# Shaping a nanobody against a bacterial DUF4186 protein

The target is a bacterial DUF4186 domain-containing protein, and the sequence shown may be just one domain of it.

Target sequence: MLAHEEWLKIDLFTRIERSDFRMRFVPREADKQYVREKGLSVVQKHAEDFVKKRLAPAHPKNDGKQTPMRGAPKGHPVFLAQHATATCCRGCLEKWHGIPQGRELTEEEQKYVVDVLMKWIKRWQ

Starting nanobody: DVQLQESGGGLVQAGGSLRLSCAASGSIASMVSSGWWRQAPGKEREFVARIFINGTTVLADSVKGRFTISIDSAENTLALQMNRLKPEDTAVYYCFAFNGKKYWGQGTQVTVSS

Co-folded model of the target and the binder:
């Protein structure tokens, strides 16, 4: 039950927190343990790689809808965060982040997406 | 709804500088992104610069090194500092903001004479 206008007037994280769908992607203990054991700098490098290889291409395979919905141990905590923050596909990037489809993400846009992911993951603490 | 109003446009000689400002009726700093687009006569509107809510900036290749985008949260304004202006920078400059909806200003004319 989301008022579309209300969601659009609030900062990104508040908009996410009001989405029933996005709030389903919460960390389990395995995800938190993965982040503690690997450390934030390693998880950030993983996020950078996933964003560069899977999301950034102009026309990613299946519009990046191949981002797994599983966290640790079978998936990755970054994939879980991508679904939570609407950075899981190019369509979601456009709708939630205003980043146009149809071209490769710039290095700056990739850094923005990674920063969103890392800020979200840090809130798991 | 957010209302955007540009100011700072005008006539300037090539090599000169201008600073555009965009006043917003709502919090510009809370937008997912905000930025500047421009449209020259007979051409399609083109991207110039964007700043995201986390401070990350993106500039079009044609203006990198010459233009800087910033937000002044205290004044609730978006700014575009334009240095080393060229005649090809001549256009109407539009302030833009995004928060799931797109908001546009009315535009301000920038004319760069040779």
């Amino acid at each position: 039950m989301l008022a579309h206008e209300e969601w659009l007037k609030i900062d990104l994280f508040t908009r996410i927190e009001r989405s029933d769908f996005r709030m389903r992607f919460v960390p389990r203990e395995a995800d938190k343990q993965y982040v503690r054991e690997k450390g934030l700098s390693v998880v950030q490098k993983h996020a950078e790689d996933f964003v560069k290889k899977r999301l950034a291409p102009a026309h990613p395979k299946n519009d990046g809808k191949q981002t797994p919905m599983r966290g640790a141990p079978k998936g990755h905590p970054v994939f879980l965060a991508q679904h939570a923050t609407a950075t899981c596909c190019r369509g979601c990037l456009e709708k939630w982040h205003g980043i146009p489809q149809g071209r490769e993400l710039t290095e700056e846009e990739q850094k923005y997406v990674v920063d969103v992911l890392m800020k979200w993951i840090k809130r798991w603490q | 709804d957010v209302q955007l109003q540009e100011s700072g446009g005008g006539l300037v000689q090539a090599g000169g500088s201008l600073r555009l400002s965009c006043a917003a009726s709502g919090s510009i700093a809370s937008m997912v992104s905000s930025g500047w687009w421009r449209q020259a006569p007979g051409k399609e509107r083109e991207f110039v610069a964007r700043i995201f809510i986390n401070g990350t900036t993106v500039l079009a290749d044609s203006v990198k090194g010459r233009f800087t985008i910033s937000i002044d949260s205290a004044e609730n304004t978006l700014a575009l500092q334009m240095n080393r202006l060229k005649p090809e920078d001549t256009a109407v400059y539009y302030c833009f903001a995004f928060n799931g909806k797109k908001y546009w200003g009315q535009g301000t004319q920038v004319t760069v004479s040779s």

The site is made of helices and adjoining loops, including the target's Trp96 to Ile99 stretch and a helical face bearing Glu108, Glu109, Tyr112 and Asp115. The nanobody meets it with its binding loops, CDR1, CDR2 and CDR3. Numbering runs sequentially along each chain and follows no antibody scheme.

All structures and binding outcomes here are computational estimates, and none has been measured. Each mutant is made from, and compared with, the best design so far, called the parent.

## F98Y

The binder's Phe98, in CDR3, rests against target Trp96, His97 and Gly98. What does adding a hydroxyl to its ring do?

Result: The mutant is far less likely to bind, by the model, and has no reliable placement. This patch may tolerate a polar ring tip poorly.

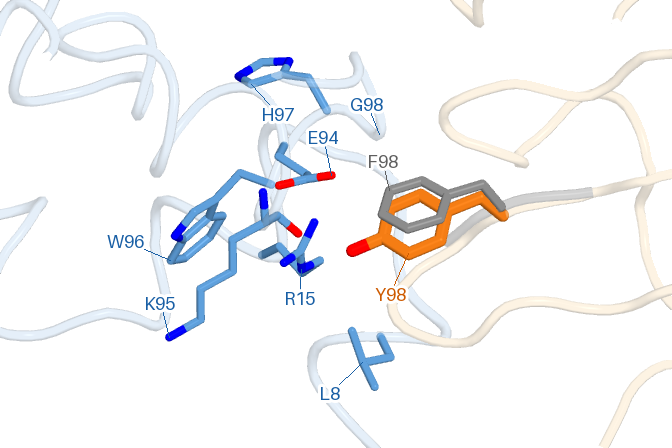
F98Y overlaid on the parent's pose near target Trp96, His97 and Gly98, with the old side chain gray, the new one orange and target residues blue. The close-ups each come from a single predicted structure, whose polar contacts are dashed; the text counts only contacts that most of the models share.

## F52Y

In CDR2, the binder's Phe52 lies against target Ile99, Glu109 and Tyr112. How does tyrosine fare here?

Result: Predicted affinity decreases sharply, and no convincing complex forms. The hydroxyl may lack room or a hydrogen-bond partner.

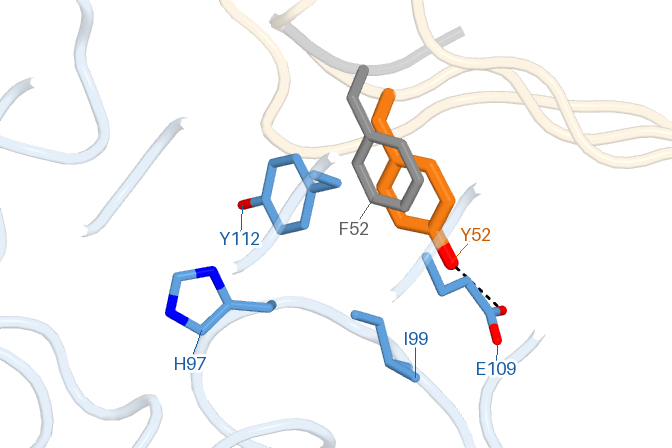
F52Y beside target Ile99, Glu109 and Tyr112.

## S30P

The binder's Ser30, in CDR1, only grazes target Asp11. What happens when it becomes proline?

Result: The mutant comes out far behind in the prediction, with its placement uncertain. Proline restricts the backbone and removes an amide hydrogen, either of which could disturb this loop.

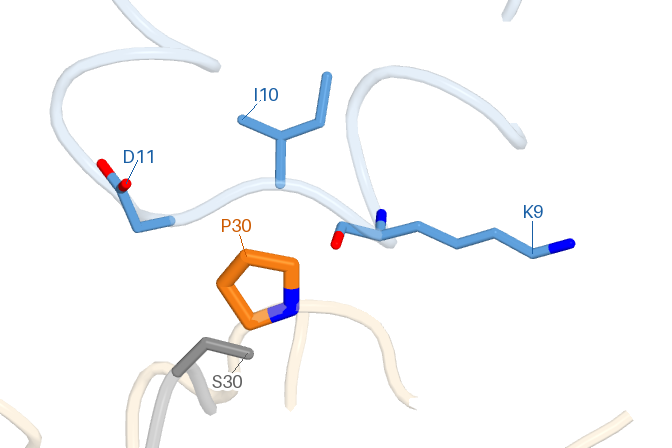
S30P overlaid on the parent's pose near target Lys9, Ile10 and Asp11.

## R50L and F52W

The binder's Arg50, in CDR2, sits near the similarly charged target Arg103, while its Phe52 meets target Ile99, Glu109 and Tyr112. What follows from removing the charge and enlarging the ring?

Result: Together the changes are predicted to diminish binding greatly, and no dependable pose emerges. Tryptophan may be too bulky, but its effect cannot be separated from leucine's.

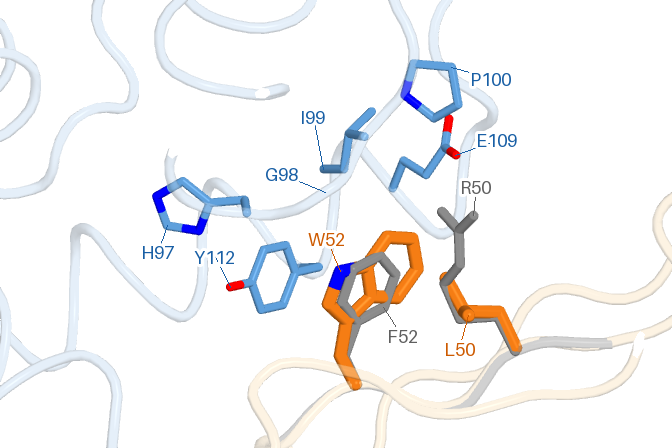
R50L and F52W overlaid on the parent's pose near target Ile99, Glu109 and Tyr112.

## V58T and K101G

The binder's Val58, in CDR2, touches target Glu108, whereas its Lys101, in CDR3, has no lasting partner. How do a polar threonine and a flexible glycine compare?

Result: Predicted affinity decreases steeply, and the model cannot place the mutant with confidence. Altered packing, a looser CDR3 or both could be responsible.

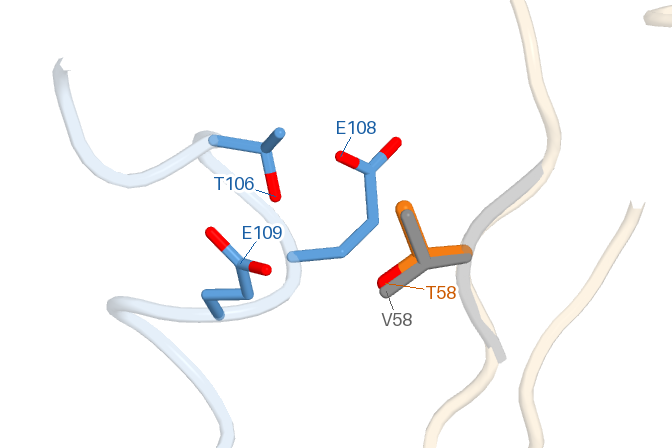
V58T overlaid on the parent's pose near target Thr106, Glu108 and Glu109.

## F98H and Y103F

In the binder's CDR3, Phe98 covers target Trp96, His97 and Gly98, and Tyr103 makes no consistent contact. What if both take different aromatic rings?

Result: By the model, this mutant is much less likely to bind, and its pose is unresolved. The smaller, more polar histidine may pack poorly, though neither change is tested alone.

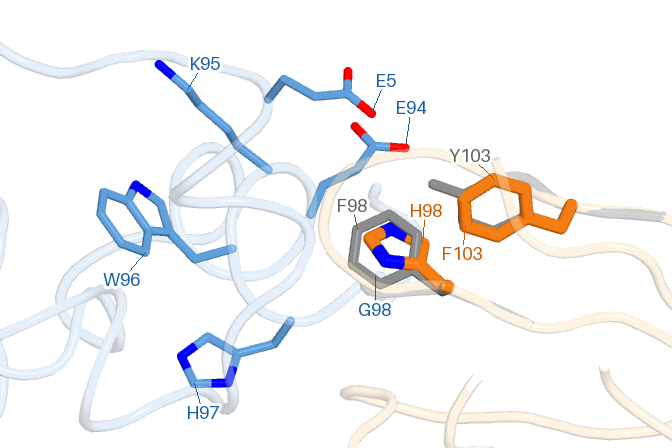
F98H and Y103F overlaid on the parent's pose, with target Glu5, Trp96 and His97.

## K101R

The binder's Lys101 has no regular contact with the target. Does it matter if arginine supplies the positive charge instead?

Result: Predicted affinity is about the same, and the parent is kept. Arginine also finds no steady partner, which probably explains the tie.

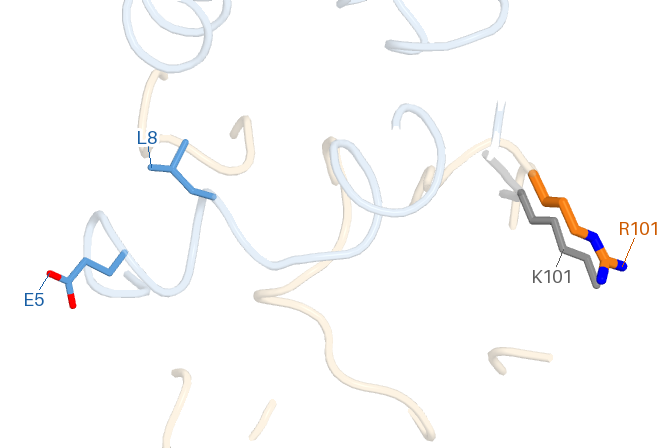
K101R with target Glu5 and Leu8.

## F52L and T57E

In the binder's CDR2, Phe52 contacts target Ile99, Glu109 and Tyr112, and Thr57 brushes target Glu108. What do leucine and glutamate do in their places?

Result: The pair falls far behind in the prediction, without a credible docked arrangement. Losing the ring could cost packing, and the new acid could repel target Glu108, but their shares are unknown.

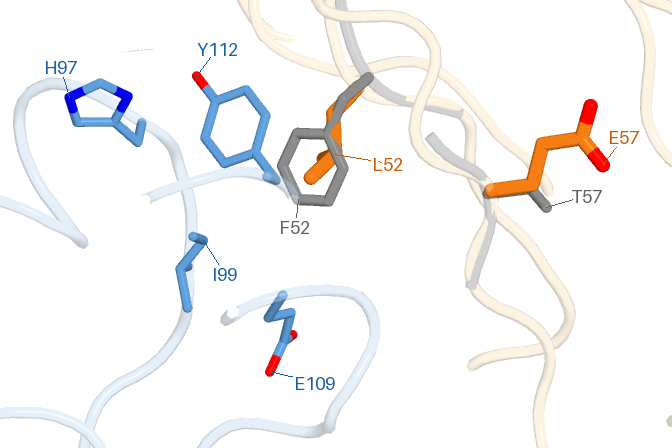
F52L and T57E overlaid on the parent's pose near target Ile99, Glu109 and Tyr112.

## N54L and F98R

The binder's Asn54, in CDR2, touches target Tyr112 and hydrogen-bonds to target Asp115, while its Phe98 lies on target Trp96, His97 and Gly98. What if the first turns nonpolar and the second charged?

Result: Binding is predicted to diminish severely, and the complex is poorly defined. Leucine's side chain cannot hydrogen-bond and arginine lacks the phenyl ring, so either could be at fault.

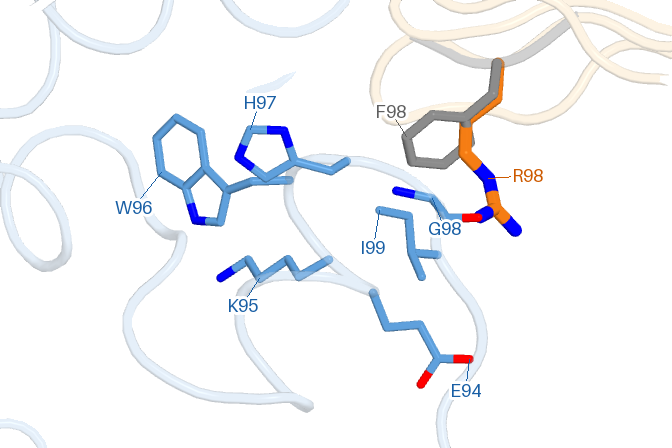
F98R overlaid on the parent's pose near target Trp96, His97 and Gly98.

## Y103G

The binder's Tyr103 holds no stable contact with the target. What is the effect of removing its side chain?

Result: The mutant is less likely to bind, by the model, and its position becomes uncertain. Interface contacts do not explain this; the ring may help support CDR3.

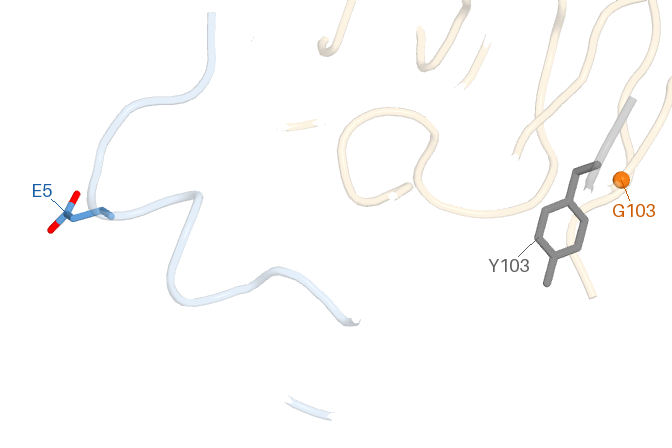
Y103G with target Glu5.

## S33Q and T56I

The binder's Ser33, in CDR1, just reaches target His97, and its Thr56, in CDR2, leans on target Glu108 and Tyr112. How do larger side chains fare at both positions?

Result: The mutant comes out ahead in the prediction and becomes the parent. Gln33 hydrogen-bonds to the target backbone at His97 and Gly98, while Ile56 adds target Lys111 to threonine's contacts. Longer polar reach and broader nonpolar packing may both help, but neither can be credited alone.

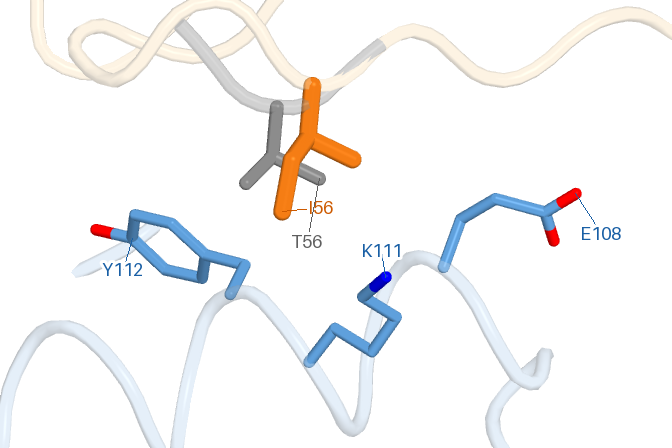
T56I beside target Glu108, Lys111 and Tyr112.

## F52I

The binder's Phe52 still sits against target Ile99, Glu109 and Tyr112. What happens with isoleucine, which is hydrophobic but branched?

Result: Predicted affinity decreases greatly, with no trustworthy pose. Since tyrosine also fares badly, the position seems to need a flat ring without a polar tip.

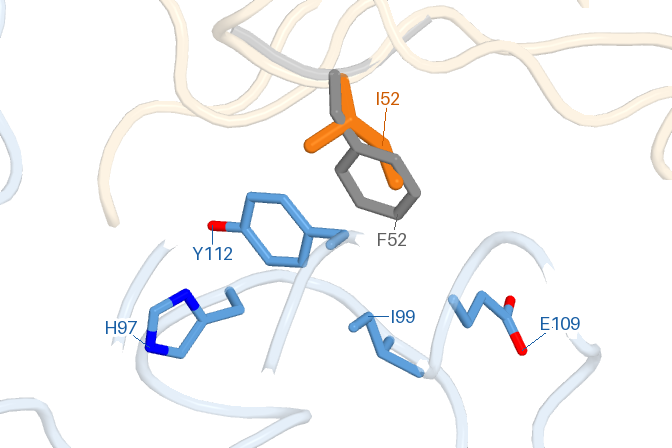
F52I overlaid on the parent's pose near target Ile99, Glu109 and Tyr112.

## N54K

In this parent, the binder's Asn54 touches target Trp7 and hydrogen-bonds to target Asp115. How does a positive lysine fare near that acid?

Result: The change is predicted to diminish binding strongly, and the model settles on no clear complex. A short, well-aligned hydrogen-bonding group may matter more here than opposite charge.

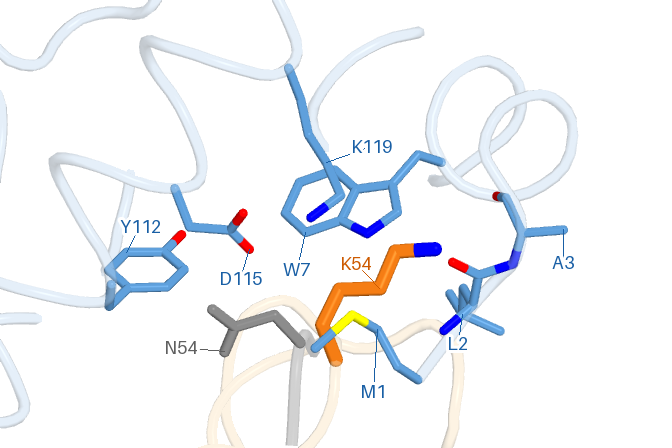
N54K overlaid on the parent's pose near target Trp7, Tyr112, Asp115 and Lys119.

## V32I

The binder's Val32, in CDR1, rests on target His97. What does an extra carbon do?

Result: The mutant comes out roughly level in the prediction, so valine stays. Ile32 reaches target Leu12 as well as His97, apparently too small an addition to matter.

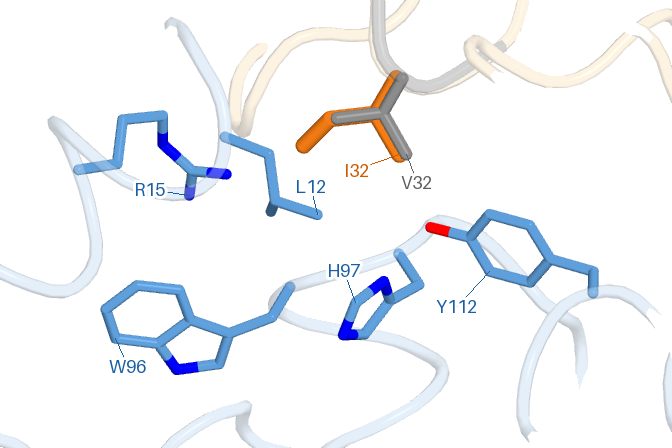
V32I beside target Leu12 and His97.

## V58L

The binder's Val58 now only skims target Thr106, Glu108 and Glu109. What comes of extending it to leucine?

Result: Predicted affinity decreases, and the change is dropped. Leu58 does press against target Thr106 and Glu108, so the contacts do not account for the loss. This polar edge may suit a larger hydrophobic group poorly.

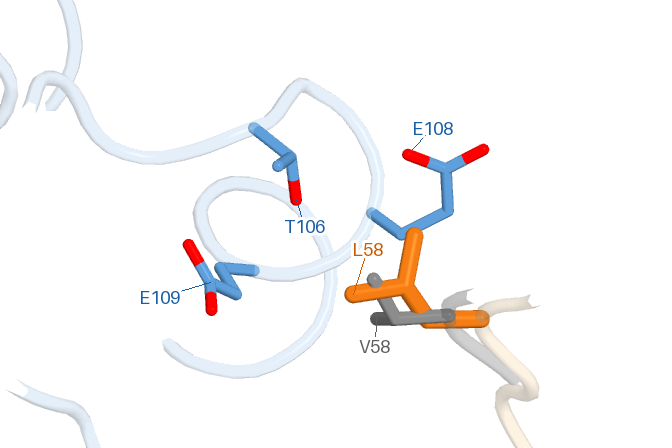
V58L beside target Thr106, Glu108 and Glu109.

## R50K

The binder's Arg50 remains close to the positive target Arg103. How does lysine, with the same charge, compare?

Result: The mutant is more likely to bind, by the model, and becomes the parent. Lys50 is still near target Arg103 but forms a salt bridge with target Glu109. That attraction probably helps offset the repulsion.

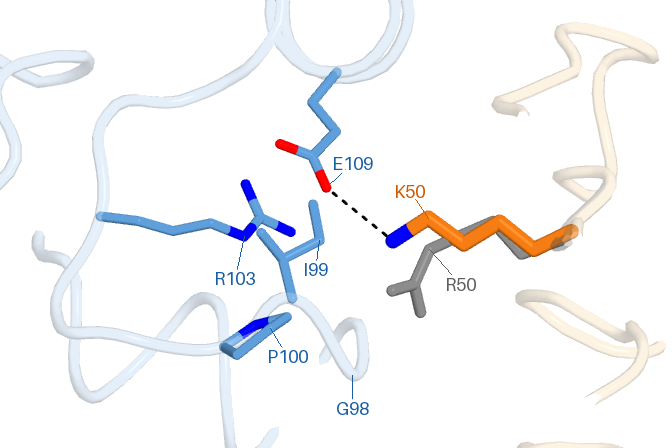
R50K beside target Arg103 and Glu109.

## I53F

The binder's Ile53, in CDR2, contacts target Trp7 and Ile10. What happens when an aromatic ring replaces it?

Result: The change is predicted to boost binding greatly and is carried forward. Phe53 nestles among target Ile10, Phe13, Tyr112 and Val116, and likely fills this hydrophobic patch more fully. Target Trp7 loses contact with binder positions 53 and 54. Meanwhile, target Asp11 gains hydrogen bonds with binder Ser30, including a backbone-to-backbone link, and contact with binder Asn99, so part of the benefit may come from a wider adjustment.

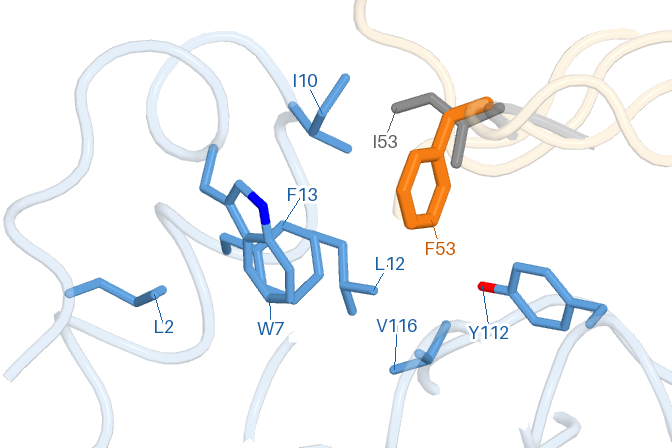
I53F among target Ile10, Phe13, Tyr112 and Val116.

## F98T

The binder's Phe98 continues to cover target Trp96, His97 and Gly98. What does a small, polar threonine do there?

Result: The mutant comes out behind in the prediction, and phenylalanine stays. Thr98 has no persistent target contact, although binder Asn99 gains a backbone hydrogen bond to target Arg15. That bond seemingly cannot make up for the lost ring.

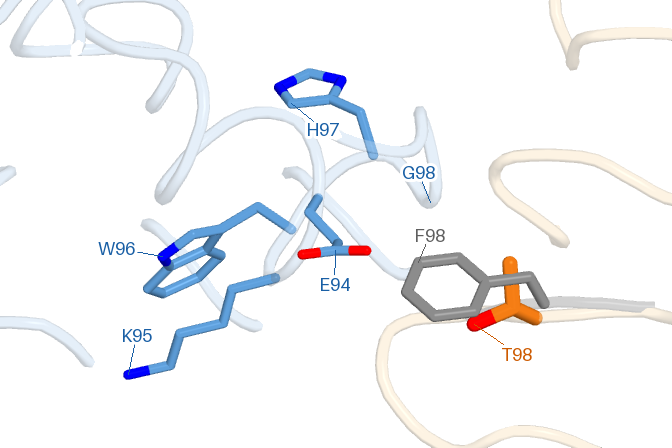
F98T with target Trp96, His97 and Gly98.

## The design with S33Q, R50K, I53F and T56I

The best design overall carries these four changes and comes out far ahead of the starting nanobody in the prediction, with a confidently modelled interface.

Final sequence: DVQLQESGGGLVQAGGSLRLSCAASGSIASMVQSGWWRQAPGKEREFVAKIFFNGITVLADSVKGRFTISIDSAENTLALQMNRLKPEDTAVYYCFAFNGKKYWGQGTQVTVSS

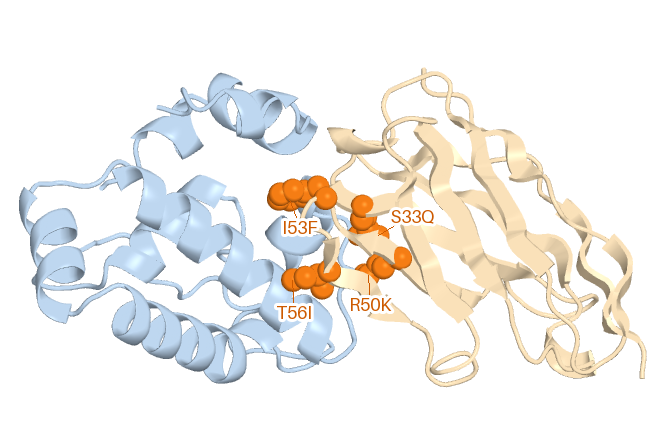
The whole final complex, with the target pale blue, the binder pale orange and the side chains changed by S33Q, R50K, I53F and T56I as orange spheres.

## What this target wants from a binder

The predictions favor an interface built on phenylalanines: binder Phe52 against target Ile99, Glu109 and Tyr112, binder Phe53 in the hydrophobic patch around target Phe13, and binder Phe98 over target Trp96 to Gly98.

Around these rings, they favor polar groups of suitable reach. Binder Lys50 pairs with target Glu109, binder Asn54 with target Asp115, and binder Ser30 and Asn99 with target Asp11. Binder Gln33, which reaches the target backbone, and Ile56, which lies along the helix, are supported as a pair.

In the binder, the predictions argue against replacing Phe52 or Phe98, even with tyrosine, and against proline at 30, lysine at 54, leucine at 58 or glycine at 103. Conservative changes at 32 and 101 make little predicted difference.